# A nanobody against a plasmid stabilization system protein

Target, a plasmid stabilization system protein: MSFQVRLNKKIRSILFSLPRSHQVRIGGLIDKLSENPYPSKARFVAISSANFDIKKCKGHQTRFRVQLGEYRLIYEVDEPNQLVLILKLDTRGDAY

Starting nanobody (VHH): EVQLVESGGGLVQAGGSLRLSCVASGITSSRLSMAWYRQPPGNERDWVATIFSSIKFYADSVKGRFTVSRDNAKNTLYLQMNSLEPEDTATYYCWDQDTDIWGQGTLVTVSS

Here is the predicted structure of the unmutated complex.
């Protein structure tokens, strides 16, 4: 099962303004989302393989967030169309 | 050490299709971002499409007609160009963001 990941021009601009190490990590997240955009329910998988802590957004059925160090990415899954829409890439989580 | 070689250019009638390839050599790790640019005769080089990880971006002028893709196993970037128009006539260049290396280009000519 494979999902197409999309983002708009604003988020593209933010992504390419980041240092390369951050871009590499976000690229890894995108690869994971294209294969399986949902949180893992397996406890051991979260420890051994996931660099990504995916959580569902409150009040939303298909919207998720991932904390990536100082960055937070919010996306929505459109399962009927097999799409993942990146909605927000925030360079500050909560301490700002 | 890193070299990009484009191929697949040529003469095609309007409405036709072409598939460009860009083979990268001298690369030892997976690539994050690669792009296609084009330079119409007598004009500046314009962005066409970018692939970042599995995400694809397109210039408005080619959206819906062109598809960028890549095969990491073959170190090859592709550009599928459909519904070609005379305004698509240009030298097409492959760019690798990781190394900031450009290919030498492949000429596409779309006749009316």
């Amino acid at each position: 099962m494979s999902f197409q990941v999309r983002l708009n021009k604003k988020i593209r601009s933010i992504l390419f303004s980041l240092p390369r190490s951050h871009q590499v990590r976000i690229g890894g997240l995108i690869d994971k989302l294209s294969e399986n955009p949902y949180p893992s329910k397996a406890r051991f998988v979260a420890i051994s393989s996931a660099n990504f802590d995916i959580k569902k957004c409150k009040g939303h059925q298909t919207r998720f967030r991932v904390q990536l160090g100082e960055y937070r990415l919010i996306y929505e899954v459109d399962e009927p169309n097999q799409l993942v829409l990146i909605l927000k890439l925030d360079t500050r989580g909560d301490a700002y | 050490e890193v070299q990009l070689v484009e191929s697949g250019g040529g003469l095609v009638q309007a409405g036709g299709s072409l598939r460009l390839s860009c083979v990268a050599s001298g690369i030892t790790s997976s690539r994050l971002s690669m792009a296609w640019y084009r330079q119409p005769p007598g004009n500046e080089r314009d962005w066409v499409a970018t692939i970042f990880s599995s995400i694809k971006f397109y210039a408005d002028s080619v959206k819906g007609r062109f598809t960028v893709s890549r095969d990491n196993a073959k170190n090859t970037l592709y550009l599928q160009m459909n519904s070609l128009e005379p305004e698509d006539t240009a030298t097409y260049y492959c760019w690798d963001q990781d190394t900031d290396i450009w290919g030498q280009g492949t000429l596409v000519t779309v006749s009316s």

The site is mostly helical. Target Val5, Leu7, Leu15, Phe16 and Ile30 form a hydrophobic patch, which the binder covers with Phe52, Ile55 and Phe57 from its CDR2 loop. Around it, binder Ser53 and Gln97 hydrogen-bond to target Asp31 and Gln23, while binder Asp60 and Asp98 form salt bridges with target Lys9 and Arg20.

Numbering is sequential along each chain. All structures and binding effects here are computed with a model, not measured. Each step makes swaps in the working design, the best binder so far.

## The surface around target Phe16

Step 1. What do T50Y, F57Y and Q97V do to the starting design?

Result: Predicted binding is weaker, so the swaps are dropped. Binder Phe57 lies against target Leu7, Arg12 and Phe16, and binder Thr50 grazes that same Phe16. The tyrosines may crowd this patch, and valine cannot make Gln97's side-chain hydrogen bond. The variant has no reliable pose to confirm either idea.

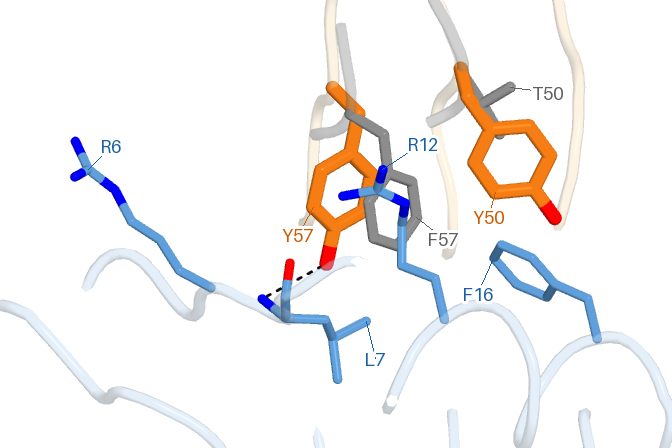
F57Y and T50Y near target Leu7, Arg12 and Phe16, with old side chains gray, new ones orange and target residues blue. Each close-up shows one of several predicted models, with close polar atoms joined by dashes; the text counts only contacts that most of the models share.

Step 2. How does the binder respond to S30R, S33R and S54T?

Result: It is predicted to bind more tightly, and all three swaps enter the working design. The CDR1 serines had little or no contact. Now Arg30 forms a salt bridge with target Asp31, while Arg33 rests on target Phe16 and hydrogen-bonds to Gln23. Thr54, like the serine before it, only skims the surface. Arginine's reach is a plausible explanation, though no swap is tested alone.

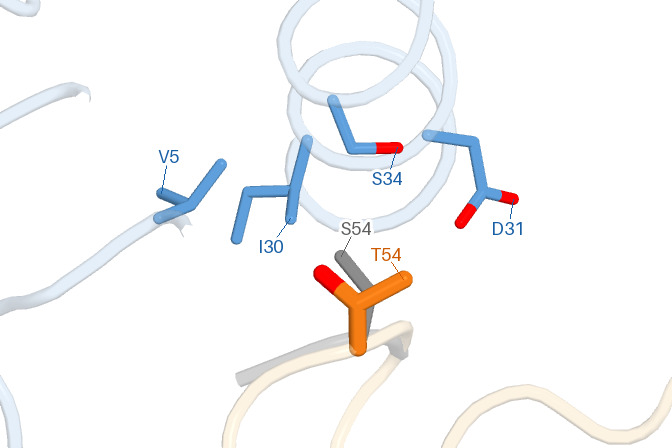
S54T beside target Val5, Ile30, Asp31 and Ser34.

Step 3. What follows from T50D and F52L?

Result: Predicted affinity is far lower, and neither swap stays. Binder Phe52 spans target Leu15, Phe16, Gln23, Ile26, Gly27 and Ile30, and binder Thr50 now sits against target Phe16. The variant cannot be placed with confidence. Leucine probably underfills the ring's space, while aspartate brings charge to a nonpolar surface.

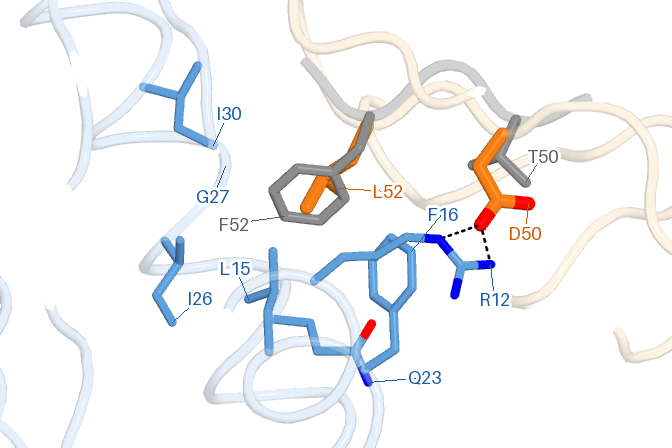
F52L and T50D with target Leu15, Phe16, Ile26 and Ile30.

Step 4. What about R33E, T50A and F52Y?

Result: This variant is predicted to bind much more weakly and is set aside. Its pose is uncertain, but each swap alters a contact with target Phe16. Glutamate reverses binder Arg33's charge, alanine shortens Thr50, and tyrosine adds a hydroxyl that may be costly to bury.

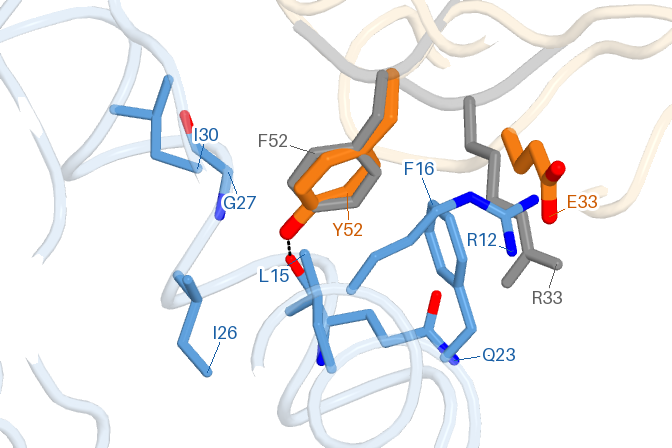
F52Y and R33E with target Phe16, Gln23, Ile26 and Ile30.

## The flanks of the hydrophobic patch

Step 5. How do L32N, S53D and I55T fare?

Result: Predicted binding is far weaker, and the working design stands. Binder Leu32 covers target Val24 and Gly27, and binder Ile55 covers target Val5, Leu7 and Ile30. Both become polar. Aspartate at 53 could also repel target Asp31, the serine's hydrogen-bond partner. No dependable pose emerges to separate these effects.

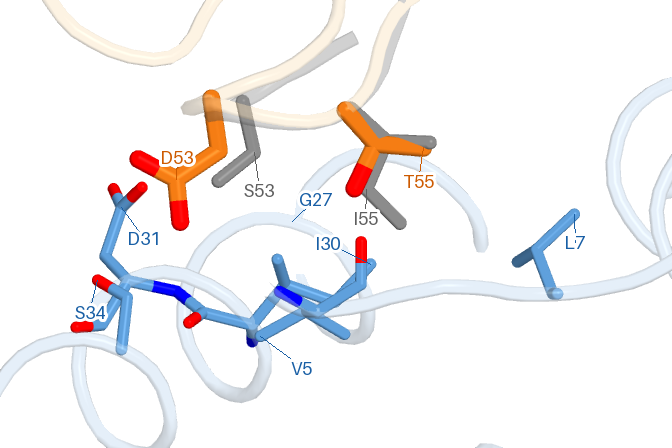
S53D and I55T laid onto the earlier pose, near target Val5, Leu7, Ile30 and Asp31.

Step 6. What happens with F57Y and Y58I?

Result: The pair is predicted to bind worse and is discarded. Binder Tyr58 has no steady target contact, whereas Phe57 meets target Leu7, Arg12 and Phe16. A hydroxyl may suit that spot poorly, or Ile58 may disturb the loop's support. The variant's placement is too uncertain to tell.

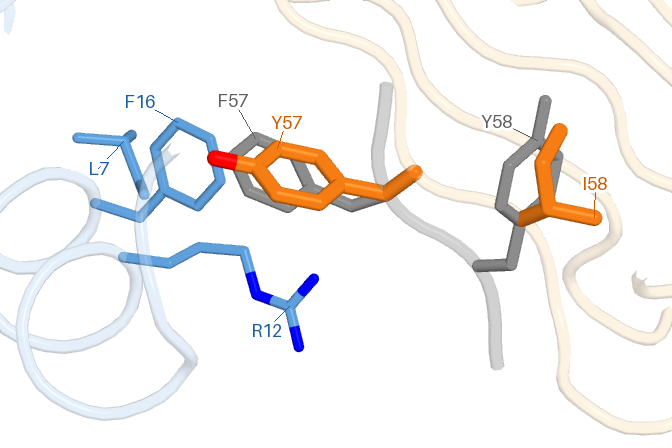
F57Y and Y58I near target Leu7, Arg12 and Phe16.

Step 7. Where do L32V, F57Y and D100N lead?

Result: Predicted affinity is lower, so none is kept. Valine shortens the side chain facing target Val24 and Gly27, while binder Asp100 has no lasting contact to lose. Tyr57 recurs in weaker variants, which makes it a suspect, but it never appears alone and the pose is again unresolved.

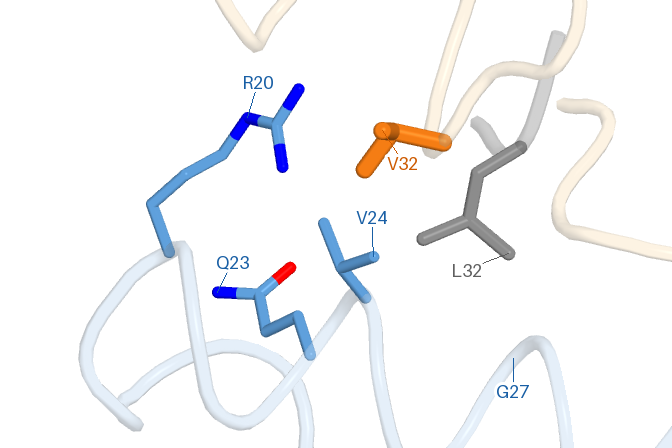
L32V beside target Arg20, Gln23, Val24 and Gly27.

Step 8. What does L32V do when paired with D98E?

Result: Predicted binding is stronger, and both swaps join the working design. Binder Val32 keeps contact with target Val24 but gives up Gly27. Binder Asp98 had come to merely brush target Arg20, and the longer Glu98 settles against it. That extra reach may explain the gain. Val32 is evidently tolerated here, which points suspicion in step 7 toward the other swaps.

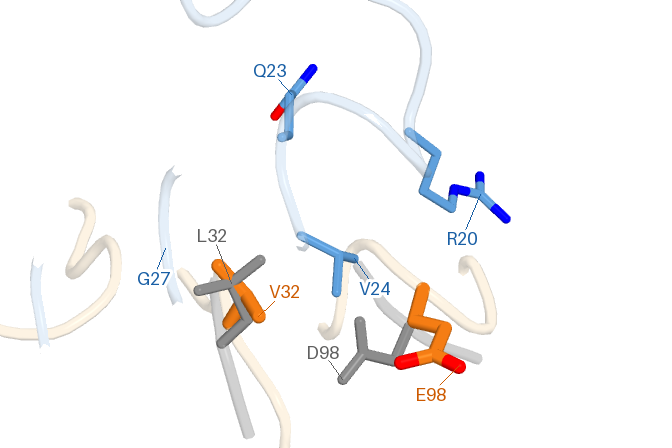
L32V and D98E with target Arg20, Val24 and Gly27.

## The helix face at target Gly27, Ile30 and Asp31

Step 9. How do S53N and F57W change things?

Result: The variant is predicted to bind far worse and is dropped. Asn53 preserves serine's hydrogen bonds to target Asp31 and the Gly27 backbone, but loses contact with target Ile30. Trp57 holds target Arg12 and Phe16 but leaves Leu7. Elsewhere, binder Arg33 loses its bond to target Gln23, and binder Phe52 comes off target Ile30. The larger side chains seem to unsettle their neighbours' fit.

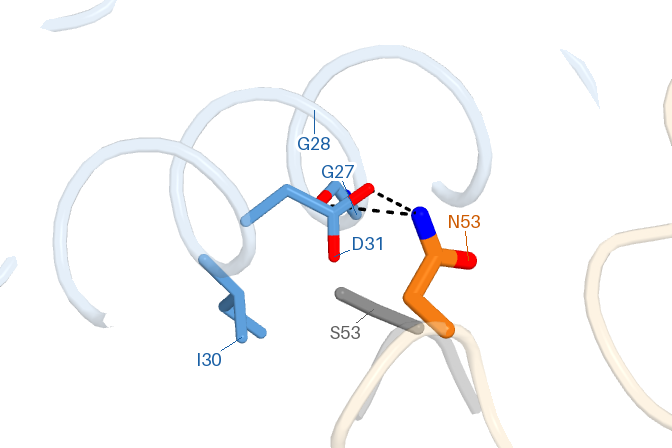
S53N beside target Gly27, Gly28, Ile30 and Asp31.

Step 10. What is the effect of S53W and T54I?

Result: Predicted affinity is much lower, so the working design is unchanged. Binder Ser53 nestles against target Gly27, whose lack of a side chain allows a close approach, while binder Thr54 makes only glancing contacts. Tryptophan probably cannot fit the gap or replace serine's hydrogen bonds, although no trustworthy pose shows this.

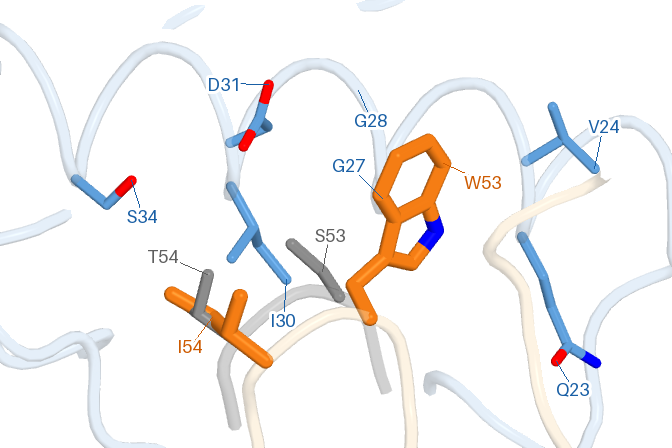
S53W and T54I near target Gly27, Ile30, Asp31 and Ser34.

Step 11. What comes of V32I and I55V?

Result: The binder is predicted to bind more weakly, and both swaps are left behind. Ile32 adds contact with target Gly27, while Val55 keeps target Val5 and Leu7 but no longer reaches Ile30. The carbon removed at 55 appears to matter more than the one added at 32.

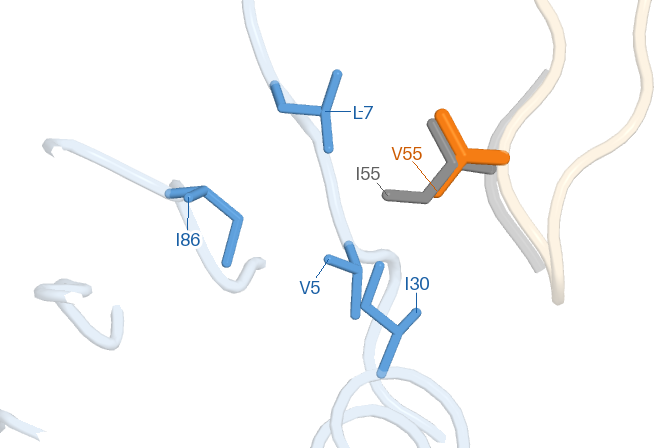
I55V with target Val5, Leu7, Ile30 and Ile86.

Step 12. How does the design take R33N and S53N?

Result: Predicted binding is much weaker, and neither is retained. The model settles on no clear pose. Asparagine is likely too short to reach target Phe16 and Gln23 as binder Arg33 does, yet too bulky for Ser53's place against the helix.

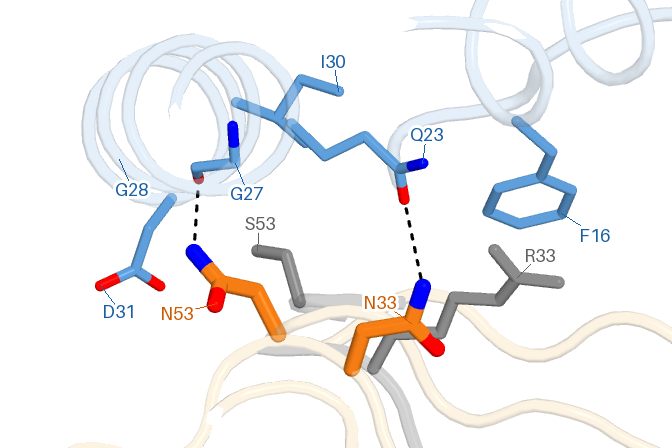
S53N and R33N with target Phe16, Gln23, Gly27 and Asp31.

## The hydrophobic centre and its neighbours

Step 13. What do F52T, T54K and F57Y produce?

Result: Predicted affinity is far lower, and the variant is rejected. It adopts a different pose, with Thr52 and Lys54 just brushing target Asp94. Tyr57 lies on target Ser17, Leu18 and Pro19 and hydrogen-bonds to the Ser17 backbone. These new contacts apparently cannot replace the broad coverage of the original phenylalanines.

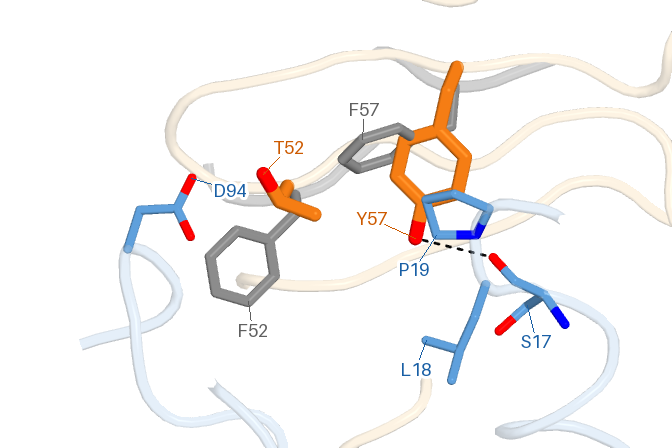
F52T and F57Y, with the old binder laid onto the new pose, near target Ser17, Leu18, Pro19 and Asp94.

Step 14. What about R33Y, T50I and I55S?

Result: This combination is predicted to bind much worse and goes no further. With its placement in doubt, the old contacts are the only guide. Tyrosine and isoleucine may crowd target Phe16, where binder Arg33 and Thr50 sit, and serine offers little to target Val5, Leu7 and Ile30.

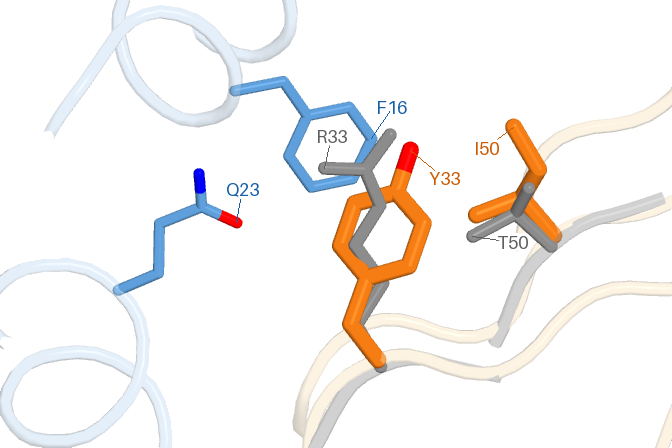
R33Y and T50I laid onto the earlier pose, beside target Phe16 and Gln23.

Step 15. How do F52Y and F57H compare with the phenylalanines?

Result: Predicted binding is far weaker, so the phenylalanines stay. Both replacements keep a ring but bring polar atoms toward target Leu7, Phe16 and Ile30. No convincing pose is found, and the outcome suggests that an aromatic ring alone is not enough.

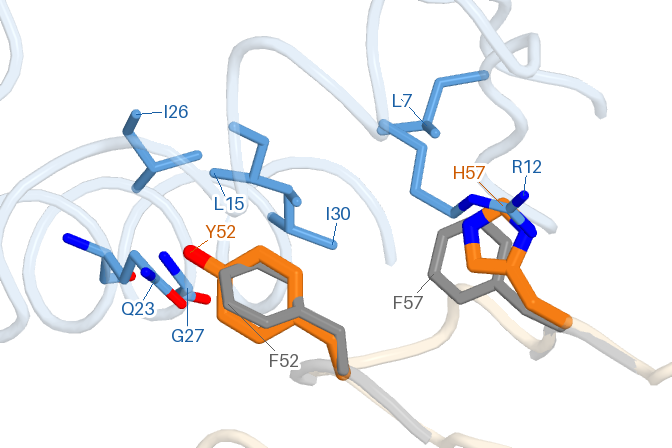
F52Y and F57H laid onto the earlier pose, near target Leu7, Arg12, Leu15 and Ile30.

Step 16. What happens with R30E and I55E?

Result: The variant is predicted to bind far more weakly and is discarded. Glu30 would put a like charge by target Asp31, the arginine's salt-bridge partner, and Glu55 would bring charge to target Val5, Leu7 and Ile30. Either could be responsible, and the pose remains undetermined.

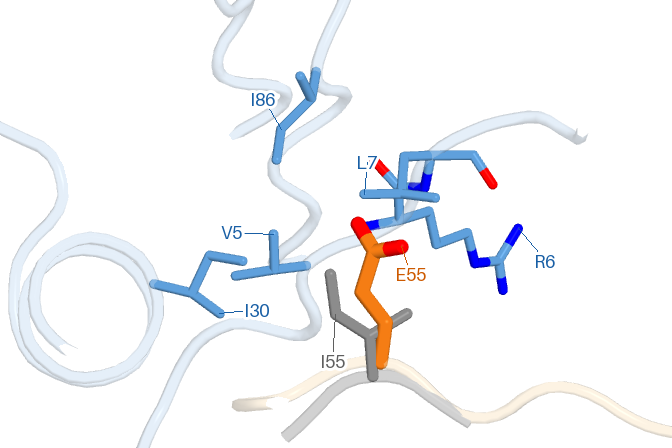
I55E laid onto the earlier pose, among target Val5, Leu7, Ile30 and Ile86.

## The CDR1 and CDR3 side

Step 17. What follows from M34W and Q97H?

Result: Predicted affinity is higher, and both swaps enter the working design. Binder Gln97 leaned on target Arg20 and hydrogen-bonded to target Gln23. His97 stays against Arg20 and trades that bond for one from its own backbone to Arg20. Neither Met34 nor Trp34 touches the target steadily, but an indirect effect on loop shape is possible.

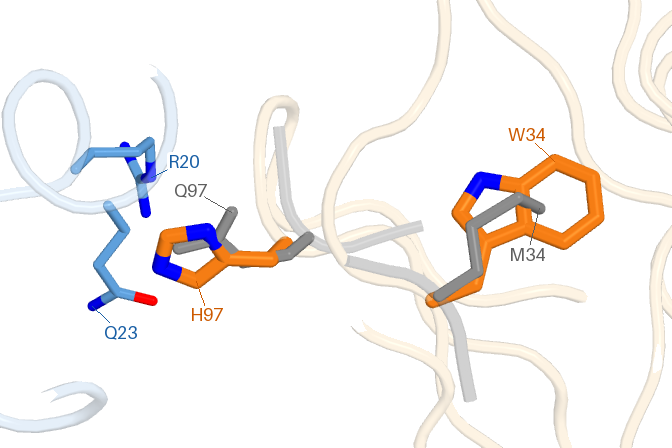
Q97H and M34W with target Arg20 and Gln23.

Step 18. What do T28S and T99A do?

Result: Predicted binding is about the same, and the working design stays as it is. Neither position has a steady target contact before or after. Binder Glu98 gains contact with target Val24 while binder Thr50 loses target Phe16, shifts that may offset each other.

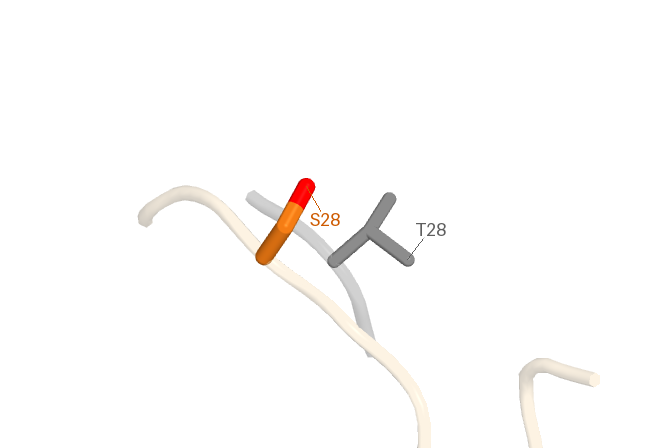
T28S, with no target residue close enough to be drawn.

## The whole interface

The best design carries S30R, L32V, S33R, M34W, S54T, Q97H and D98E. It is predicted to bind far more tightly than the start, with moderate confidence in the modelled interface.

Final sequence: EVQLVESGGGLVQAGGSLRLSCVASGITSRRVRWAWYRQPPGNERDWVATIFSTIKFYADSVKGRFTVSRDNAKNTLYLQMNSLEPEDTATYYCWDHETDIWGQGTLVTVSS

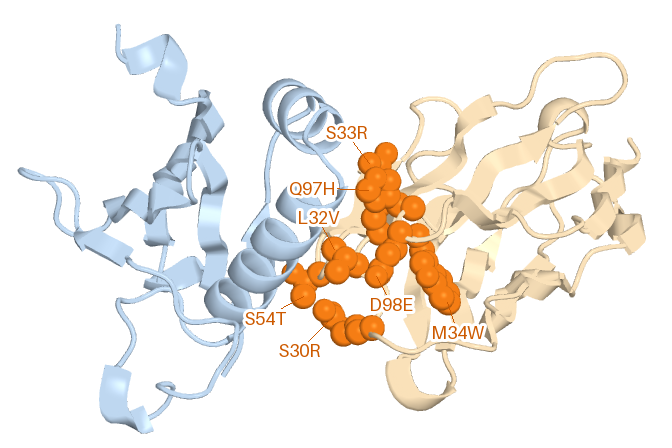
The final complex, with the target pale blue, the binder pale orange and side chains that differ from the start as orange spheres.

Because swaps always come in groups, preferences at single positions are inferences. The predictions favor a nonpolar binder core of Phe52, Ile55 and Phe57 over the patch formed by target Val5, Leu7, Phe16 and Ile30. Beside it they favor small side chains, with Ser53 bonding to target Gly27 and Asp31 and Thr50 next to target Phe16.

At the rim they favor polar binder residues that reach a partner: Arg30 to target Asp31, Arg33 to target Phe16 and Gln23, and His97 to target Arg20. Binder Val32 suffices against target Val24, and binder Asp60, never swapped, pairs with target Lys9. They disfavor polar or shortened replacements in the core, extra bulk at 53 or 57, and acidic side chains facing target Asp31 or the hydrophobic patch.